# Side-chain replacements in a minibinder against a PadR-type regulator

The target was a transcription regulator PadR N-terminal domain-containing protein, possibly represented here by only one domain. The binder was a helical minibinder of 79 residues.

Target sequence: MNTENTKAQMRKGILEFCILSLISKKEMYVSDLMEALKSGALDVVEGTLYPLLTRLKNTELLTYRWEESTGGPPRKYYSITPKGIEFLNELKTTWNQLTDAVNKITNPS

Starting binder sequence: GRVRLTRRERRRHRRLVREDPELARFVARLEGLTAEQLLAVARRALAAYQAKGPDKREPYRQDFDDFRLYVRAMAEAVQ

Here is the predicted structure of the unmutated complex.
């Protein structure tokens, strides 16, 4: 079993959860999202983030529009969809249940 | 001058047209421009992108590349 593949799969699900949560609070450019992830100690590179955003857009959990930028070229501005909000709420519940279960198993008093 | 996309760039442009209808909608305002005017739009976007510091421009590299490619393809089509 390739441990690095397993870690990568776990990390992708966690990153998608974080991305949806961040964008649900306000619309974001990619740079805003990268800054927020870095502030939470989940530093990611563009090569990792763009495929995740593409997947979330293709599954209709996110959408975007192109916007003019003062002082820069046009760029994408991401928003969460109603389907994305629904999915995020399910993920929040699952995450809380999972972390509670893992903590009980790994840290029994 | 004139613009000519490589075969790889043409293939990528066809993919963009199919997969990013929001970009097509955004650039629709450029319809009717001459090839020279479209290339000027692309040059201004490049200058603006390059004027950002490396840390600030890198998160936008993909978006910039897609926009520039689309505008250059429009210019090739009308020249």

The site on the target had a helical part, including Val30, Ser31, Met34, Glu46 and Tyr50, and a pair of strands carrying Tyr64, Trp66, Arg75 and Lys76. The loop joining those strands contributed Glu68, Gly71, Gly72, Pro73 and Pro74. The binder faced this surface with helices 2, 3 and 4 and adjoining loops.

All structures were computed, and the binding effects estimated from them have not been tested by experiment. Each variant was made from the best design so far and compared with it.

## 1. P59L

Binder Pro59, in helix 4, rested against target Ser31 and Met34. Its replacement with leucine was expected to help binding, and P59L was carried forward.

Leu59 kept both contacts and also reached target Val30 and Glu46, while binder Tyr60 gained a hydrogen bond to the backbone of target Ser31. The longer aliphatic side chain probably covered this partly hydrophobic patch more fully. Removing proline's backbone constraint may also have let the neighboring tyrosine settle.

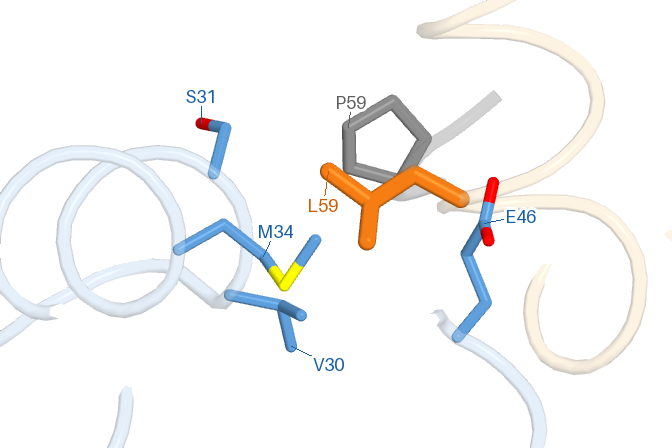
P59L beside target Val30, Ser31, Met34 and Glu46, with the old side chain in gray, the new one in orange and target residues in blue. The close-ups each come from a single predicted structure, whose polar contacts are dashed; a bond that most other predictions lack is treated as absent in the text.

## 2. A48F

Binder Ala48, in helix 3, lay against Gly72 in the target loop. Phenylalanine here was expected to hurt binding severely and was not kept.

The variant could not be placed reliably on the target, so there were no contacts to explain the result. The ring may have been poorly accommodated, but this did not establish a size limit for the position.

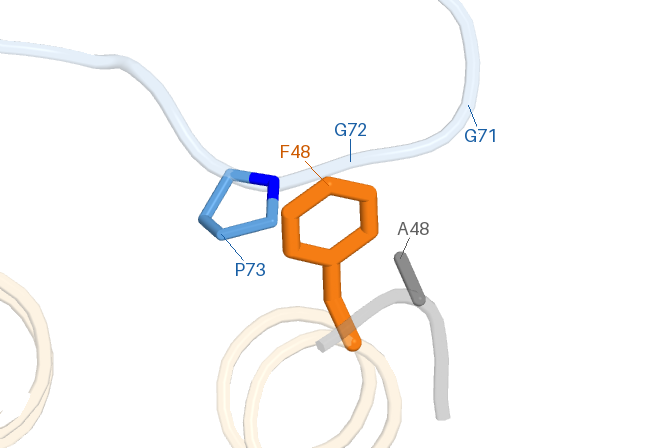
A48F with target Gly71, Gly72 and Pro73.

## 3. K52Y

Lys52, in a binder loop, only grazed target Pro73. A tyrosine in its place was expected to help, and K52Y joined P59L in the best design so far.

Tyr52 lay against target Gly72 and Pro73. Binder Asp63 also regained contacts seen in the starting design, touching target Arg75 and hydrogen bonding to the Lys76 backbone. Glycine and proline offer a good surface for a flat ring, which may explain the gain. Removing a positive charge near target Arg75 could also have contributed.

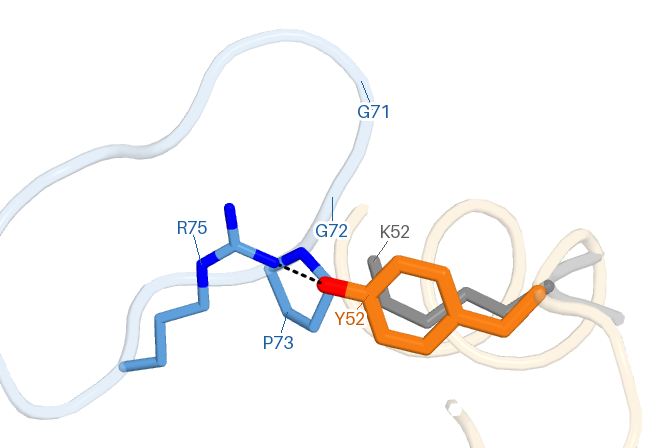
K52Y with target Gly71, Gly72, Pro73 and Arg75.

## 4. A45I

Isoleucine replaced binder Ala45, a helix 3 residue at the fringe of target Pro73. Little change in binding was expected, so alanine stayed.

Ile45 did make fuller contact with the proline. The added hydrophobic surface may have been too peripheral to matter.

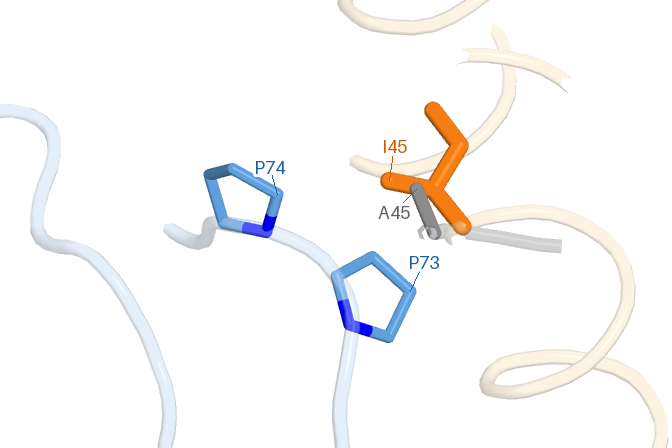
A45I near target Pro73 and Pro74.

## 5. Y52H/E58R

This variant changed binder Tyr52, which covered target Gly72 and Pro73, and binder Glu58, which touched target Glu46 from helix 4. The pair was expected neither to help nor to hurt and was not retained.

His52 gave up the loop contacts for a hydrogen bond to target Arg75, and Arg58 formed a salt bridge with target Glu46. The polar gains may have offset the lost ring contact, or both replacements may have been nearly neutral.

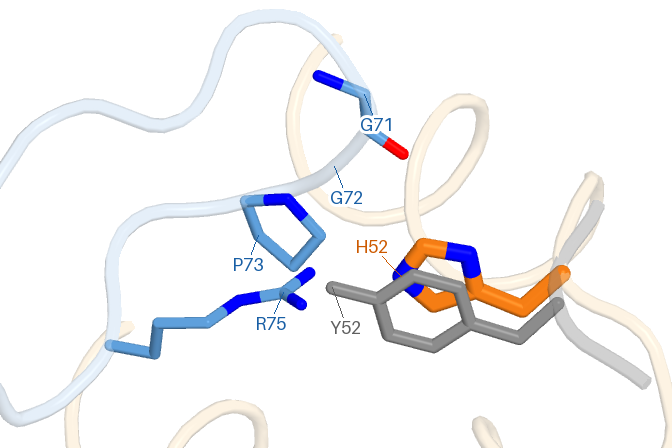
Y52H with target Gly71, Gly72, Pro73 and Arg75.

## 6. Y60A

Binder Tyr60, in helix 4, contacted target Val30, Ser31 and Arg75 and hydrogen bonded to both the side chain and backbone of Ser31. Trimming it to alanine was expected to hurt, and tyrosine was kept.

Ala60 made only a glancing contact with target Tyr29. Binder Asp63 also lost its contact with target Arg75 and its hydrogen bond to the Lys76 backbone. The tyrosine thus appeared to bridge the helical and strand parts of the site while supporting a nearby binder residue.

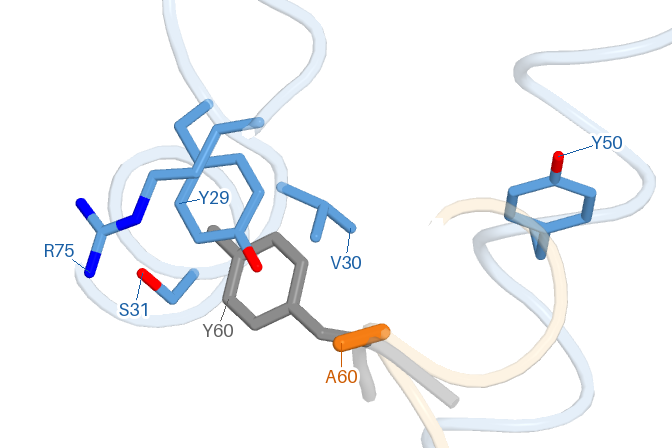
Y60A among target Tyr29, Val30, Ser31, Tyr50 and Arg75.

## 7. D20L/D63P

Leucine replaced Asp20, a binder loop residue that hydrogen bonded to target Tyr64 and Trp66. Proline replaced binder Asp63 in helix 4, which touched target Trp66 and Arg75 and held Lys76 through a salt bridge and a backbone hydrogen bond. Together they were expected to hurt greatly, and both aspartates stayed.

No dependable binding arrangement emerged. Neither new side chain could supply the old hydrogen bonds, and proline may have distorted the helix, but the share of each replacement was unresolved.

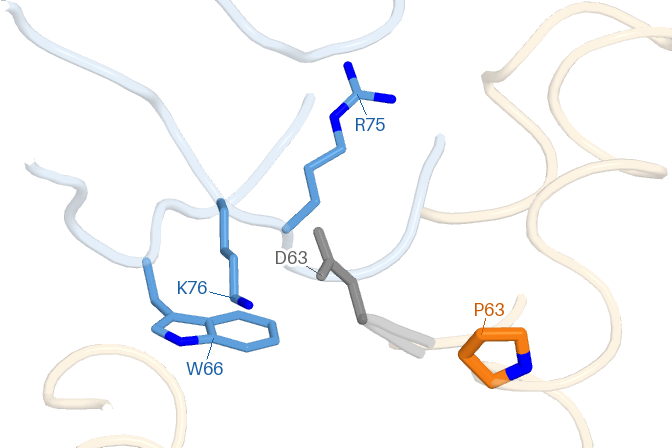
D63P, with the variant laid onto the earlier design's pose beside target Trp66, Arg75 and Lys76.

## 8. E58Y

Binder Glu58, which sat against the similarly charged target Glu46, became tyrosine. Predicted binding was essentially unchanged, and the replacement was set aside.

Tyr58 touched target Glu46 and Gly47. Since removing the acid brought no clear benefit, repulsion here was probably a minor cost, perhaps because water screened it.

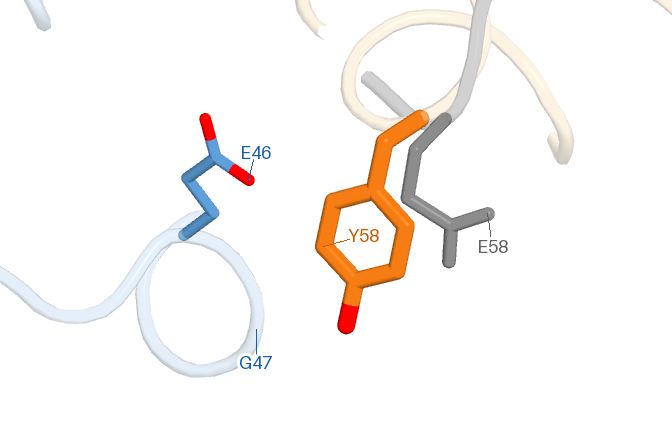
E58Y next to target Glu46 and Gly47.

## 9. Y52K/D63E

Binder Tyr52, on target Gly72 and Pro73, returned to lysine, while binder Asp63, against target Trp66, Arg75 and Lys76, was lengthened to glutamate. The combination was expected to hurt and was dropped.

Lys52 only skimmed the target loop. Glu63 still touched target Trp66 and Lys76 but lacked the salt bridge and backbone hydrogen bond. Binder Phe67 lost target Trp66, although binder Tyr60 gained a hydrogen bond to target Arg75. Aspartate's shorter reach may have suited the strand better, but undoing K52Y could alone have accounted for the decline.

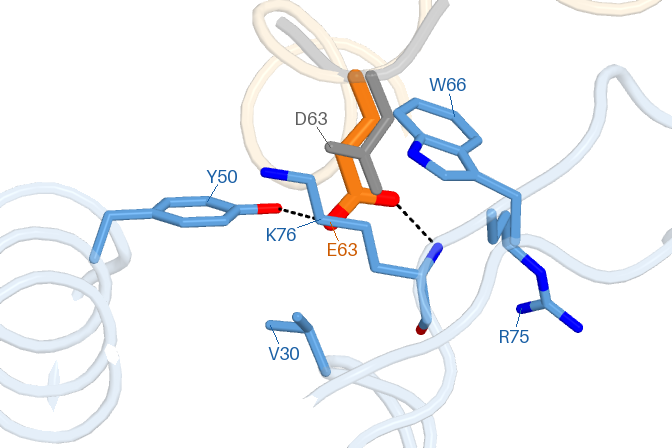
D63E with target Val30, Tyr50, Trp66, Arg75 and Lys76.

## 10. A48Y

Binder Ala48, adjoining target Gly72, was changed to tyrosine. This was expected to leave binding about the same, and alanine remained.

Tyr48 spread over target Gly71, Gly72 and Pro73. Meanwhile, binder Tyr49 and Phe64 lost target Pro73, and binder Tyr52 lost target Gly72, so the ring seemed to take over surface its neighbors already covered. The contacts did not explain why tyrosine was tolerated when phenylalanine, in an earlier background, was not.

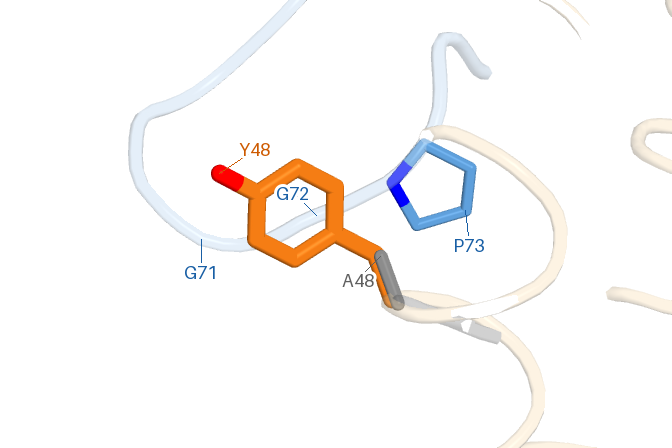
A48Y with target Gly71, Gly72 and Pro73.

## 11. L59Y/Y60Q

Binder Leu59 contacted target Val30, Ser31 and Met34, and its backbone hydrogen bonded to target Tyr50. Binder Tyr60 spanned target Val30, Ser31 and Arg75. Replacing them with tyrosine and glutamine, respectively, was expected to hurt badly, and neither replacement was kept.

Both new residues were left with faint contacts, Tyr59 to target Glu46 and Gln60 to target Glu46 and Tyr50. Binder Asp63 lost the same interactions as in Y60A. Losing the ring at position 60 likely explained part of the damage, while the effect of Tyr59 was not isolated.

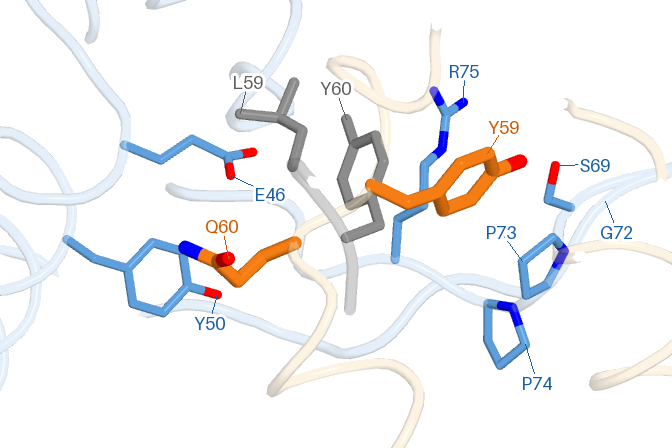
L59Y/Y60Q, with the old binder laid onto the new pose near target Glu46, Tyr50, Ser69, Gly72, Pro73, Pro74 and Arg75.

## 12. L23V

Binder Leu23, in helix 2, leaned on target Trp66. Shortening it to valine was expected to hurt binding by a wide margin, so leucine stayed.

Val23 scarcely reached target Tyr64 and Trp66. Binder Asp20 lost its hydrogen bond to that tryptophan, and binder Phe26 and Tyr52 lost target Glu67 and Gly72, respectively. New contacts, including a hydrogen bond from binder Arg29 to the target Trp66 backbone, did not compensate. Leucine's reach probably seated this part of the interface, and valine's lower preference for helices may have added to the cost.

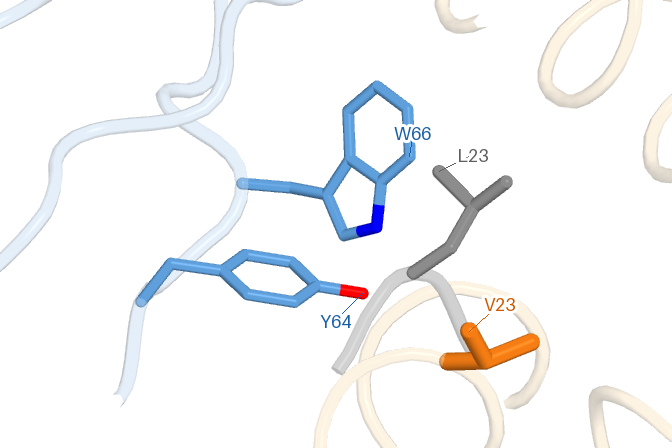
L23V beside target Tyr64 and Trp66.

## 13. E22V/L59G

Valine replaced binder Glu22, which touched target Tyr64 from helix 2, and glycine replaced binder Leu59 on target Val30, Ser31 and Met34. This variant was expected to hurt sharply and was discarded.

Val22 contacted both target Tyr64 and Trp66, but Gly59 left its patch almost bare. Binder Tyr60 lost target Val30 and the hydrogen bond to the Ser31 backbone. New interactions from binder Arg61 and Gln62 to target Glu46 suggested that helix 4 had shifted. The missing leucine was the likelier cause, though the replacements were not tested separately.

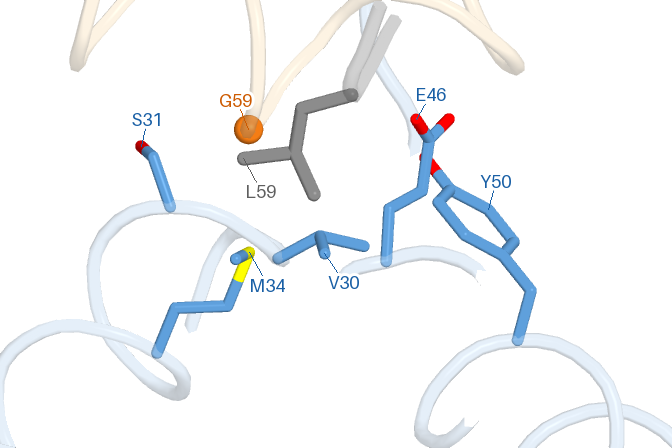
L59G with target Val30, Ser31, Met34, Glu46 and Tyr50.

## 14. L30Y/Y52E

Binder Leu30, in helix 2, had no consistent target contact and became tyrosine. Binder Tyr52, on target Gly72 and Pro73, became glutamate. The pair was expected to help, and both were carried forward with P59L.

Glu52 kept contact with target Gly72 and formed a salt bridge with target Arg75. Tyr30 just brushed target Glu68, and binder Asp63 lost its salt bridge to target Lys76. Charge pairing at position 52 was a plausible source of the gain and fitted lysine's poorer showing there, but a contribution from Tyr30 could not be excluded.

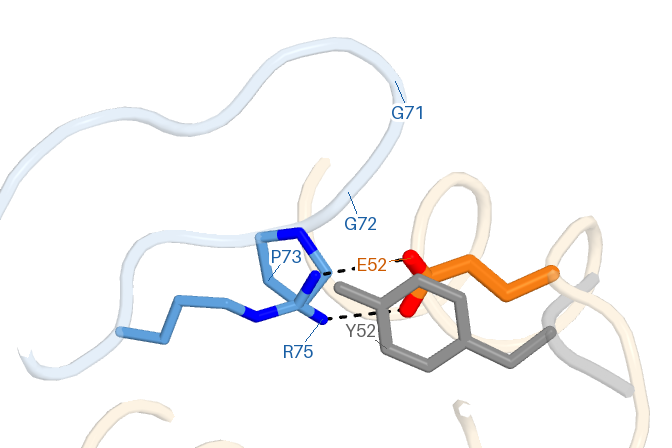
Y52E with target Gly71, Gly72, Pro73 and Arg75.

## 15. R29F/L59M

Binder Arg29, in helix 2, formed a salt bridge with target Glu68, and binder Leu59 sat among target Val30, Ser31, Met34 and Tyr50. Changing them to phenylalanine and methionine was expected to hurt heavily, leaving the best design so far in place.

Phe29 found no lasting partner. Met59 kept most of the patch and reached target Glu46, but lost its interactions with Tyr50. Binder Tyr30 gained a hydrogen bond to target Glu68, while binder Glu52 came away from target Gly72. The lost salt bridge, a poorer fit of flexible methionine, or both could have been responsible.

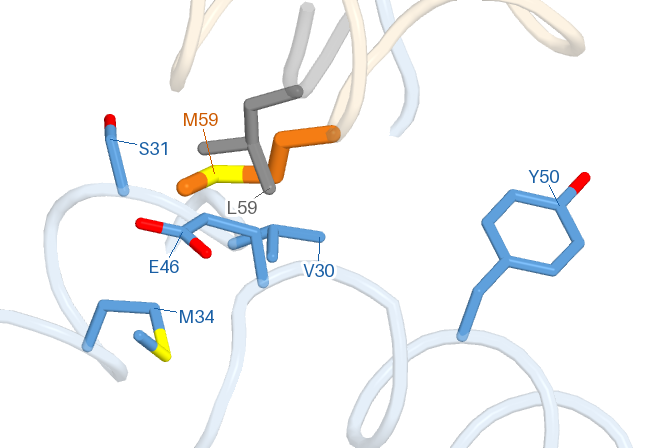
L59M with target Val30, Ser31, Met34, Glu46 and Tyr50.

## 16. F26M

Binder Phe26, in helix 2, lay across target Trp66, Glu67, Glu68 and Pro74. Methionine was expected to hurt here and was not adopted.

Met26 kept these contacts except for Glu67. Again, binder Tyr30 gained a hydrogen bond to target Glu68 and binder Glu52 lost target Gly72. A broad, rigid ring probably fitted between the target's tryptophan and proline better than a flexible chain did.

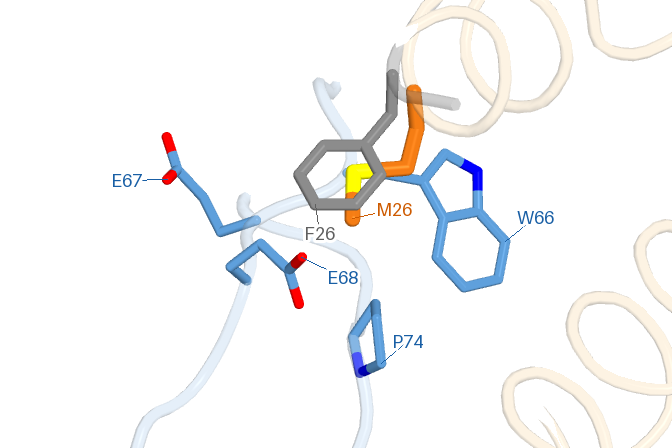
F26M with target Trp66, Glu67, Glu68 and Pro74.

## The final design and what the predictions favored

The best design overall was variant 14, which carried L30Y/K52E/P59L relative to the start. It was predicted to bind far better than the starting design, with a confidently modeled interface.

Final binder sequence: GRVRLTRRERRRHRRLVREDPELARFVARYEGLTAEQLLAVARRALAAYQAEGPDKRELYRQDFDDFRLYVRAMAEAVQ

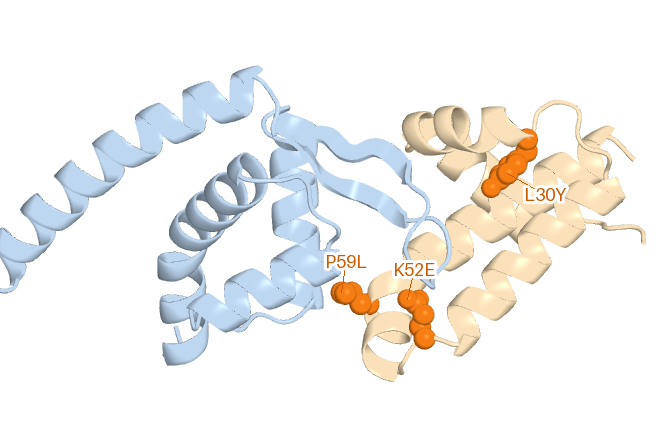
The final complex, with the target in pale blue, the binder in pale orange and side chains that differ from the start as orange spheres.

On the target's helical patch, the predictions favored leucine at binder position 59, against target Val30 and Met34. Beside it they favored tyrosine at 60, hydrogen bonding to target Ser31 and reaching Arg75. Around target Trp66, they favored the reach of binder Leu23 and the aromatic ring of Phe26. At binder position 52, tyrosine on the target loop was preferred to lysine, and glutamate paired with target Arg75 did better still when accompanied by binder Tyr30.

The predictions also supported keeping the polar contacts of binder Asp20, Arg29 and Asp63, although each was changed only alongside another residue. They argued against shrinking binder Leu23, Leu59 or Tyr60, removing the ring at 26, or placing phenylalanine at 48. Extra contact from isoleucine at 45 or tyrosine at 48 or 58 brought no expected benefit.